Client: The target is a PaaI family thioesterase from a Solirubrobacterales bacterium.

Target sequence: MALVHHELCFGCGRTNLFGLLLELEASRPGGLTGRCFLKQDHQGPERGTAHDGVISAAVSDAMALACGPGAMARELHVELLGTAPVGTFLEIEAELAQGGEPSQPDAGELIQAVATASAEGRLVARARGVYGLPEPG

Starting nanobody: QVQLQESGGGLVQAGGSLRLSCAASGSTVGTNEMTWYRQAPGKQREWVATMTRSGKIYYASSVEGRFTLSRDNAKNTVYLQMNSLKPEDTAVYYCNLFDFTSDYWGQGTQVTVSS

Predicted starting complex, target first:
């Protein structure tokens, strides 16, 4: 099964041509690794470099997918350590707090995750997030 | 309580070498992201090197090829080997441990490179 929220998700949606088309796969238990191509349309205020919001969306999407289906961000903290040129791949690793074993949180339980993003062998960002599941209806 | 203690700084002539150490207690260097930053007087803090949780190592372009980050899990310590030092490397160097909930910082160790 592909790791995707839905077809129009900005991060991983397969039919959102304005999005990142983030490609993720399982790595270690509780972890994901993957990448997205940084398009010209992803530029930020500095010519030729990706918008910091694009970097943030990529790491947030990866952390949410690592936490499991239906996980929604409660807090997102991103430290920007470098820039990523457009026309290159952004490489992402994400891991949930219980990285040794997968878990299924109860409704209302918070899950913590971390991520890193790199481009061209250089660290671009590190991130921390807190995620929760929606209450059942 | 997580505590980090940097050591190994000092005065050295340009072209020389130093090895900085960051010893941790209350948390594990081998399972967390470990980073060195530096701050020169009157300047903003500068990222230097990171060992990620997956074990990948990244360096700032200003130090790549001259500095080497490593760890000793038995001593719960990370090291920054600094070779071919330049006056522009003069700064207080800080160790950072990044876990799922918080950043932890040491008090810093001074490195001074004379020309």
């Amino acid at each position: 099964m592909a790791l995707v929220h839905h077809e129009l998700c900005f991060g991983c949606g397969r039919t959102n041509l304005f999005g990142l088309l983030l490609e993720l796969e399982a790595s270690r238990p509780g972890g994901l690794t993957g990448r997205c191509f940084l398009k010209q349309d992803h530029q930020g205020p500095e010519r030729g470099t990706a918008h910091d919001g694009v970097i943030s969306a990529a790491v947030s999407d990866a952390m949410a997918l690592a936490c499991g289906p239906g996980a929604m961000a409660r807090e997102l903290h991103v430290e920007l350590l470098g820039t990523a040129p457009v026309g290159t791949f952004l490489e992402i690793e994400a891991e949930l707090a219980q990285g040794g074993e997968p878990s299924q949180p109860d409704a209302g339980e918070l899950i913590q995750a971390v991520a890193t993003a790199s481009a061209e062998g250089r660290l671009v960002a590190r991130a921390r997030g807190v995620y929760g599941l929606p209450e059942p209806g | 309580q997580v505590q980090l203690q940097e050591s190994g700084g000092g005065l050295v002539q340009a072209g020389g070498s130093l090895r900085l150490s960051c010893a941790a207690s209350g948390s594990t260097v081998g399972t967390n992201e470990m980073t060195w930053y530096r701050q020169a007087p009157g300047k903003q803090r500068e990222w230097v090197a990171t060992m990620t949780r997956s074990g990948k190592i990244y360096y700032a372009s200003s130090v790549e090829g001259r500095f080497t980050l490593s760890r000793d899990n038995a001593k719960n310590t990370v090291y920054l080997q600094m070779n071919s030092l330049k006056p522009e490397d003069t700064a207080v160097y800080y160790c950072n441990l990044f876990d799922f909930t918080s950043d932890y910082w040491g008090q810093g160790t001074q490195v001074t490179v004379s020309s």

Consultant: The structures and the effect of each replacement are computed predictions, not measurements.

Client: Does changing the binder's threonine 101 to leucine, in CDR3, affect binding at all?

Consultant: Yes, it weakens predicted binding. Thr101 only grazes target Gln112 and Arg128, and the variant has no reliable placement, so the contacts don't explain the loss.

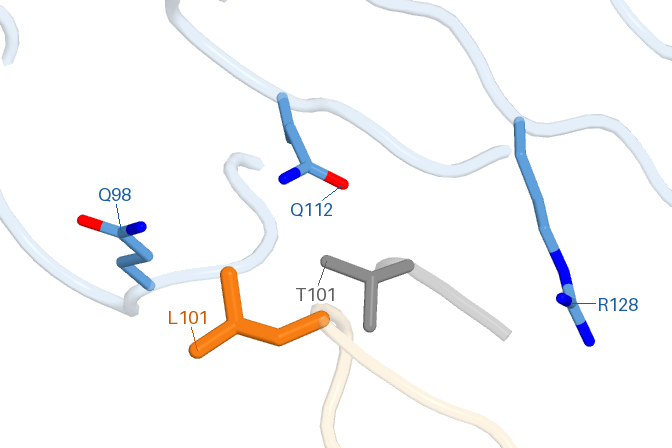
Threonine 101 to leucine near target Gln112 and Arg128, with the old side chain gray, the new one orange and target residues blue. Here and below, any dashes link polar atoms that lie close in one sampled model; the text counts only contacts that most of the models share.

Client: Suppose I claim that tyrosine 59 to serine, in CDR2, makes a better binder. Do you agree?

Consultant: I disagree; it is predicted to bind worse. Tyr59 merely brushes target Arg122. Its ring may support the nanobody's own structure, but the variant's position is too uncertain to tell.

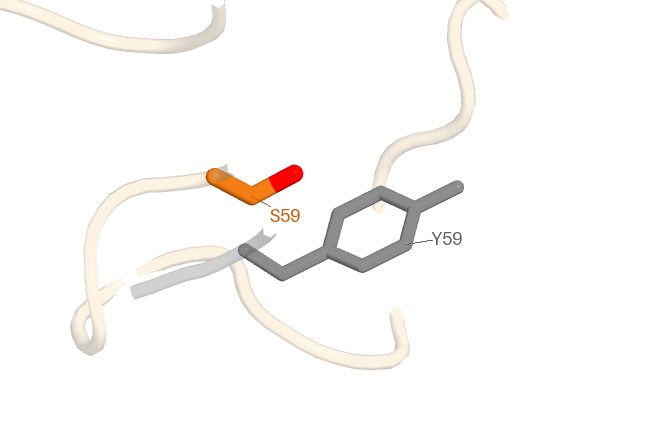
Tyrosine 59 to serine, with no target residue close enough to draw.

Client: Does phenylalanine 98 to methionine, in CDR3, make a weaker or stronger partner?

Consultant: Stronger, the prediction suggests. Phe98 lies against target Val114, Arg126, Ala127 and Arg128, while methionine keeps only the arginines. However, binder Thr101 gains a backbone hydrogen bond to target Arg128, and binder Tyr37 and Phe100 add packing. Perhaps the flexible chain lets its neighbours settle. This becomes the parent sequence.

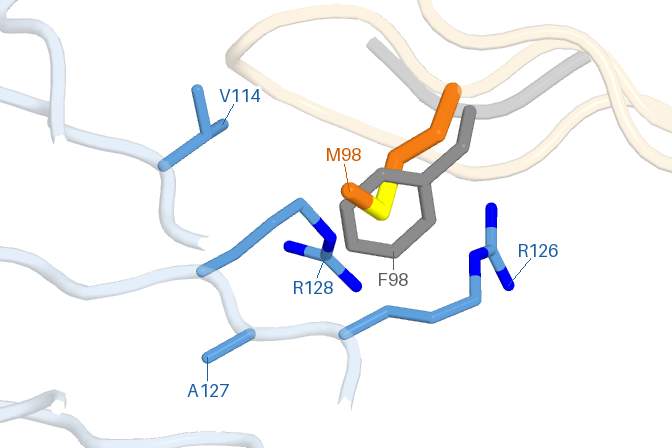
Phenylalanine 98 to methionine beside target Val114, Arg126, Ala127 and Arg128.

Client: Do serine 54 to phenylalanine, threonine 101 to tyrosine and serine 102 to alanine together change binding?

Consultant: Not really; the prediction is about level, so the parent sequence stays. In CDR2, position 54 trades a hydrogen bond to target Glu93 for packing along Glu93, Ala94 and Glu95. Binder Tyr101 adds contacts with target Glu101, Ser103 and Gln112, while Ala102 remains peripheral. Binder Lys56 loses its packing, so gains and losses may cancel.

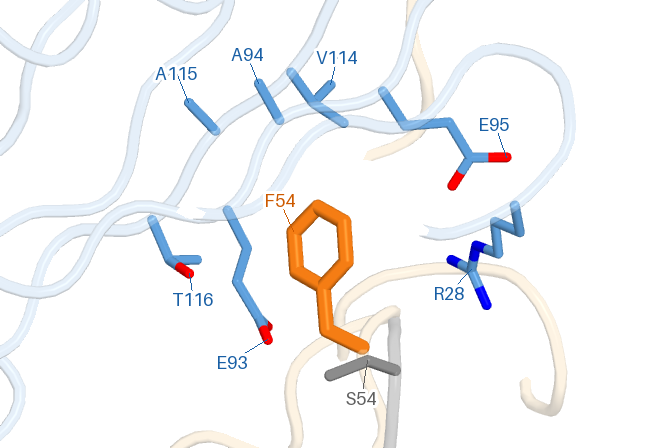
Serine 54 to phenylalanine near target Glu93, Ala94 and Glu95.

Client: Tyrosine 58 to glutamate, methionine 98 to tyrosine and serine 102 to asparagine improve on the parent sequence. Agree or disagree?

Consultant: Disagree; modelled binding is far worse, with no dependable arrangement. In the parent sequence, CDR2's Tyr58 covers target Ser118, Gly121, Arg122 and Leu123. A charge may suit that patch poorly, but the replacements aren't separated here.

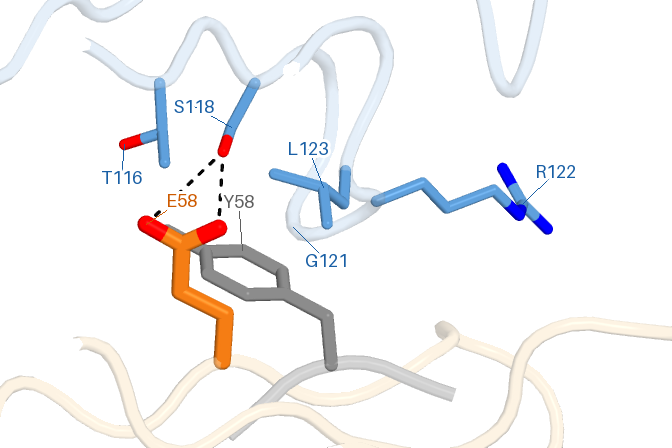
Tyrosine 58 to glutamate near target Ser118, Gly121, Arg122 and Leu123.

Client: Is the variant with only serine 54 to phenylalanine weaker or stronger?

Consultant: Weaker, by prediction. It removes the hydroxyl that can hydrogen-bond to target Glu93, and no trustworthy structure shows the ring compensating.

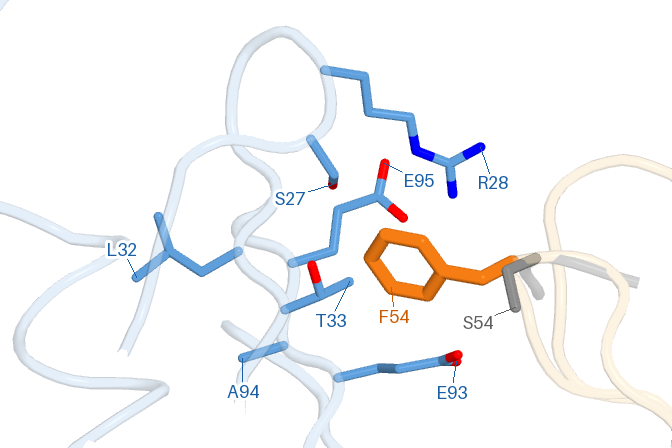
Serine 54 to phenylalanine near target Arg28, Thr33 and Glu93.

Client: Does tyrosine 58 to valine do anything?

Consultant: Yes, it greatly weakens predicted binding and leaves the docking uncertain. In this parent sequence, small valine may be unable to replace the ring's coverage from target Ser118 to Leu123.

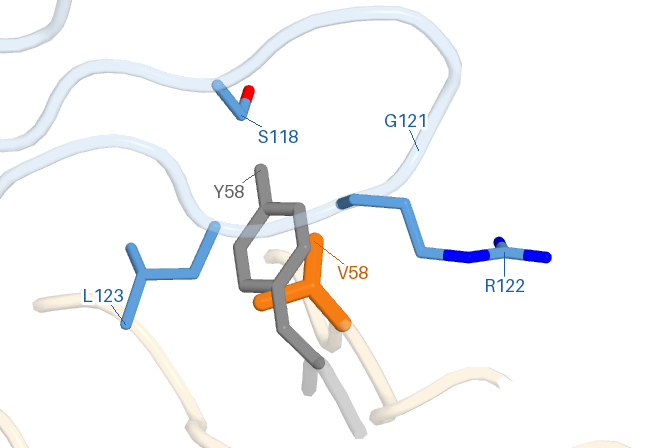
Tyrosine 58 to valine near target Ser118, Gly121, Arg122 and Leu123.

Client: Would you agree that glutamate 33 to aspartate, arginine 53 to lysine and tyrosine 58 to phenylalanine make a better binder?

Consultant: No; it is predicted to bind far worse and cannot be placed reliably. Binder Glu33, in CDR1, and Arg53, in CDR2, form salt bridges with target Arg126 and Glu95 respectively. The replacements keep those charges but shorten their reach, and position 58 loses its hydroxyl. Any of these could matter.

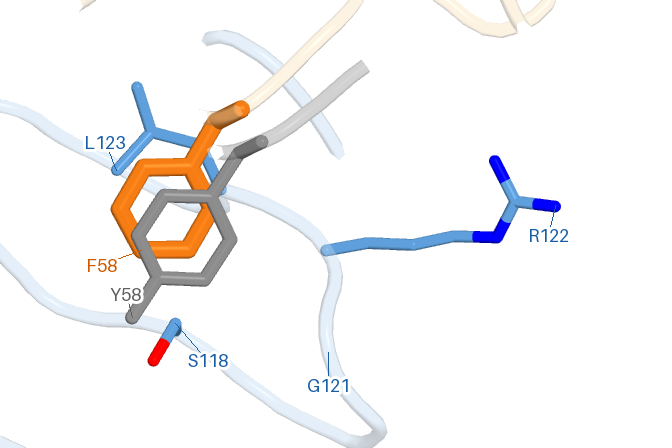
Tyrosine 58 to phenylalanine near target Ser118 and Leu123.

Client: Weaker or stronger with glutamate 33 to arginine, tyrosine 58 to aspartate and serine 102 to aspartate?

Consultant: Much weaker, as computed, with no clear bound position. Binder Arg33 might repel target Arg126, and the ring against target Leu123 is gone, though neither effect is isolated.

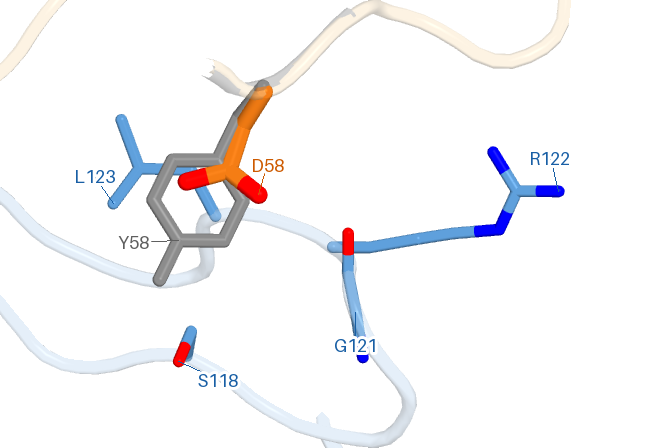
Tyrosine 58 to aspartate, overlaid on the parent sequence's pose, near target Arg122 and Leu123.

Client: Does phenylalanine 100 to tyrosine, in CDR3, make any difference?

Consultant: Yes, expected binding weakens. Phe100 nestles against a largely nonpolar patch including target Leu96, Ala97, Ala113 and Val114. The new contacts are uncertain, but burying a hydroxyl there could be costly.

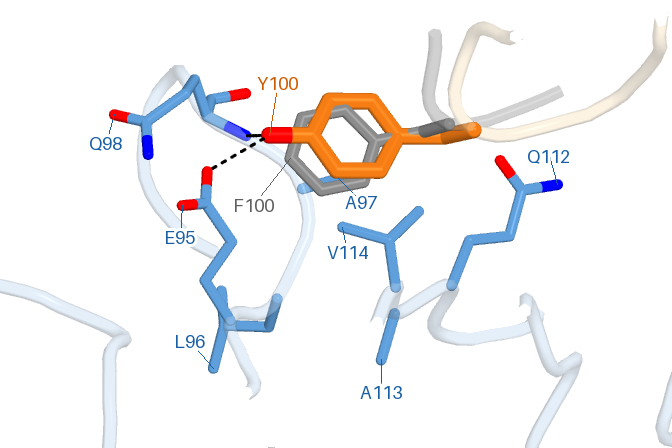
Phenylalanine 100 to tyrosine near target Leu96, Ala97 and Val114.

Client: My claim is that arginine 53 to lysine, tyrosine 59 to valine and methionine 98 to leucine improve binding. Agreed?

Consultant: No; predicted binding is worse. The salt bridge to target Glu95 and the packing against target Arg126 and Arg128 may suffer, but without a settled structure I can't apportion the loss.

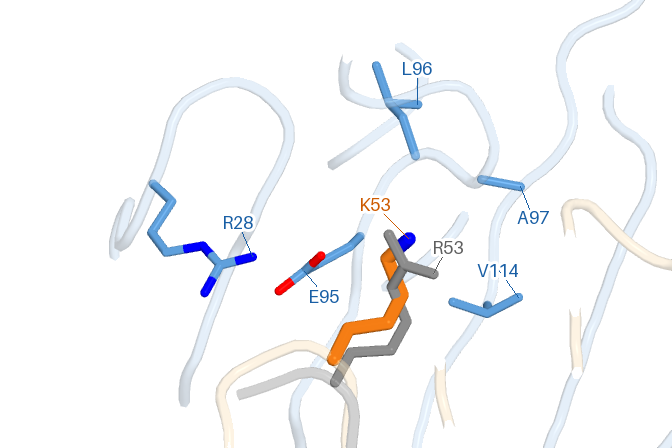
Arginine 53 to lysine near target Arg28 and Glu95.

Client: Does methionine 98 to tyrosine alone give a weaker or stronger partner?

Consultant: Far weaker, the prediction indicates, with no reliable fit. Met98 rests against target Arg126 and Arg128. Phenylalanine also fits there, so I suspect the hydroxyl more than the ring.

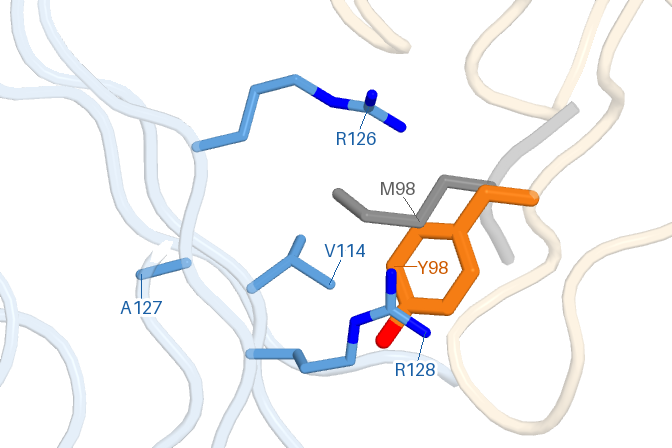
Methionine 98 to tyrosine near target Val114, Arg126 and Arg128.

Client: Do serine 54 to phenylalanine and aspartate 99 to serine alter binding?

Consultant: Yes, modelled binding falls sharply and the placement is doubtful. The hydroxyl facing target Glu93 goes again. Binder Asp99, in CDR3, only skims target Val114 and Arg128, though its charge might attract the arginine.

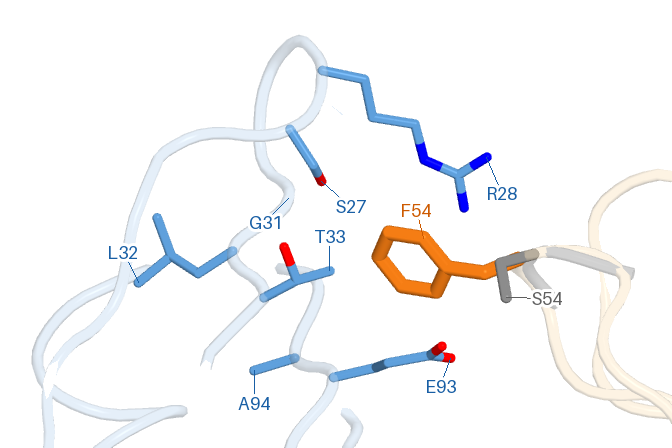
Serine 54 to phenylalanine near target Arg28, Gly31 and Glu93.

Client: Threonine 35 to lysine, tyrosine 58 to lysine and tyrosine 59 to asparagine beat the parent sequence. Agree or disagree?

Consultant: Disagree; the variant is predicted to bind far worse, and its contacts are unresolved. Binder positions 35 and 58 lie near target Arg126 and Arg122 respectively, so the lysines may add repulsion to the loss of aromatic packing.

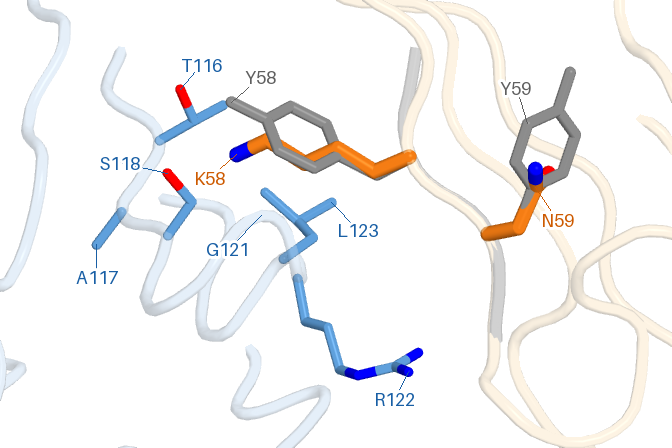
Tyrosine 58 to lysine and tyrosine 59 to asparagine, overlaid on the parent sequence's pose, near target Arg122 and Leu123.

Client: Is phenylalanine 100 to histidine weaker or stronger?

Consultant: Much weaker in the prediction, with no firm placement. Histidine is smaller and more polar, which again suggests that the patch around target Leu96 and Val114 prefers a nonpolar ring.

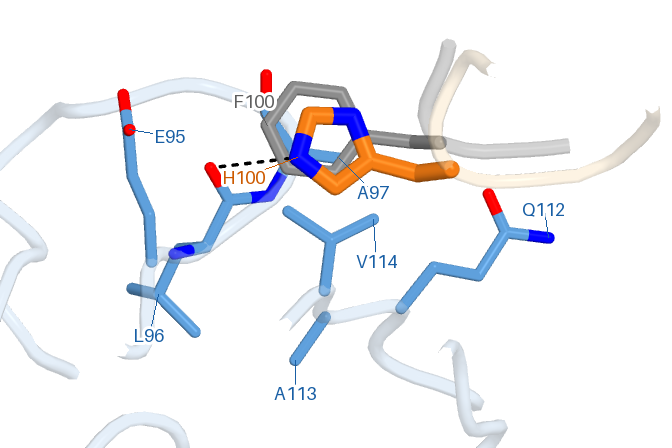
Phenylalanine 100 to histidine near target Leu96, Ala97 and Val114.

Client: Does threonine 50 to aspartate with serine 54 to phenylalanine do anything?

Consultant: Yes, it strengthens predicted binding and gives the new parent sequence. Phe54 exchanges serine's hydrogen bond for packing against target Glu93, Ala94, Glu95 and Ala115. Binder Thr35 and Trp47 gain hydrogen bonds to target Arg126 and the Leu81 backbone respectively, though binder Glu33 loses its salt bridge. Since Phe54 alone does worse, Asp50 makes the difference in this pairing. It touches target Leu123 just as threonine does, so its own contacts don't say why.

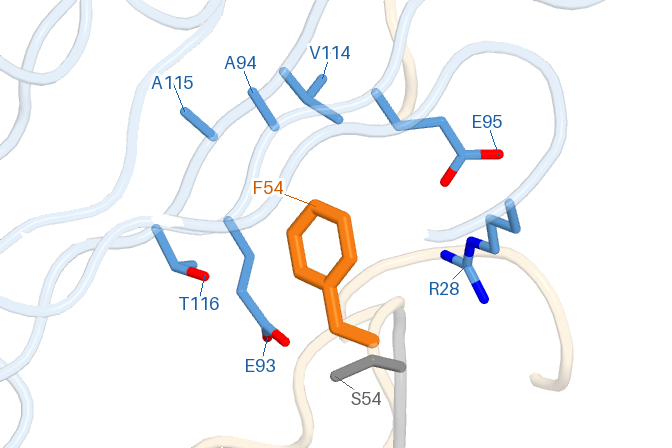
Serine 54 to phenylalanine near target Glu93, Ala94, Glu95 and Ala115.

Client: Suppose I claim that tyrosine 58 to valine improves this parent sequence. Do you agree?

Consultant: I agree; it is predicted to bind better and is carried forward. Valine keeps target Gly121 and Leu123 but gives up Ser118 and Arg122. Binder Trp47 shifts from target Leu81 to Arg122, and binder Glu33 gains a hydrogen bond to target Thr116, while binder Tyr37 loses one to target Glu79. Given this replacement's earlier large loss, Asp50 and Phe54 probably allow a fit that suits a smaller side chain.

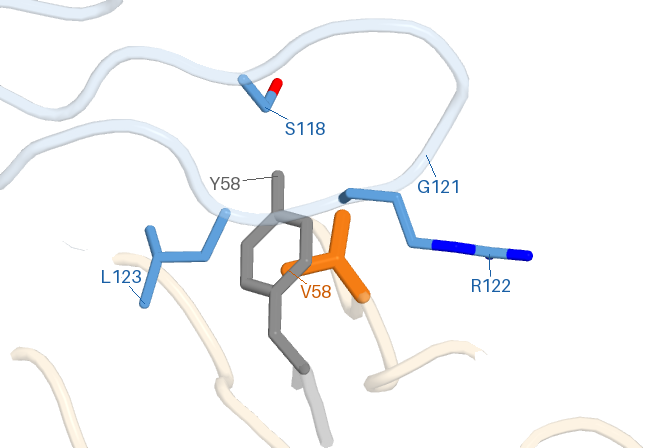
Tyrosine 58 to valine near target Gly121, Arg122 and Leu123.

Client: Weaker or stronger with threonine 31 to aspartate, methionine 98 to phenylalanine and aspartate 99 to serine?

Consultant: Stronger, as modelled, and all are kept. Met98 now touches target Val114 and Arg126, and phenylalanine adds Ala127 and Arg128. Ser99 retains a backbone hydrogen bond to target Arg128, while CDR1 position 31 has no lasting contact either way. Binder Arg53 also loses a like-charge approach to target Arg28. No single replacement can take the credit.

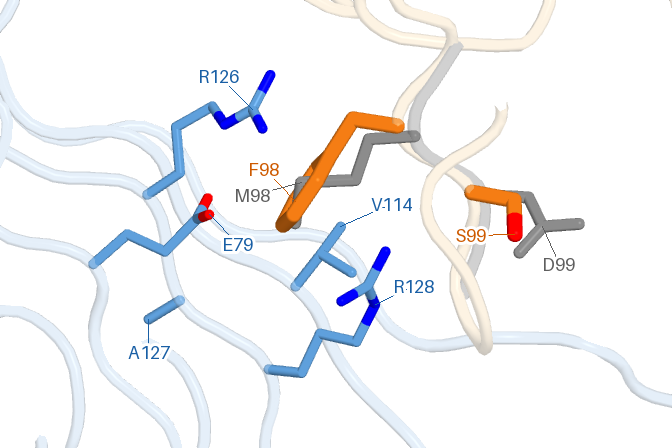
Methionine 98 to phenylalanine and aspartate 99 to serine near target Val114, Arg126, Ala127 and Arg128.

Client: Which design is best overall?

Consultant: That last variant, which has a confidently modelled interface and is predicted to bind far better than the start. It carries Asp31, Asp50, Phe54, Val58 and Ser99, with Phe98 restored.

Final sequence: QVQLQESGGGLVQAGGSLRLSCAASGSTVGDNEMTWYRQAPGKQREWVADMTRFGKIVYASSVEGRFTLSRDNAKNTVYLQMNSLKPEDTAVYYCNLFSFTSDYWGQGTQVTVSS

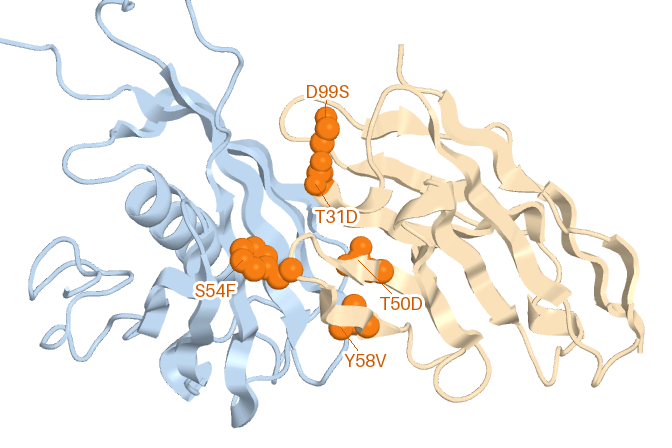
The final complex, with the target pale blue, the binder pale orange and side chains that differ from the start as orange spheres.

Client: What does this target want from a binder?

Consultant: The predictions favor polar and acidic partners for target Arg126 and Arg128. Binder Thr35, Tyr37 and Asn96 hydrogen-bond to the former, the CDR3 backbone holds the latter, and binder Asp103 forms salt bridges with both. Alongside, they favor nonpolar packing from binder Phe100 and from phenylalanine or methionine at 98. In CDR2, they favor Arg53 opposite target Glu95, Phe54 paired with Asp50, and Val58 once that pair is present.

They disfavor polar rings at binder positions 98 and 100. Variants with a charge at 58, a positive charge at 33 or 35, or no Tyr59 also fare poorly, although most of that evidence comes from combined replacements. Preferences at 54 and 58 depend on the surrounding sequence, so a replacement that loses in one parent sequence can merit another try in the next.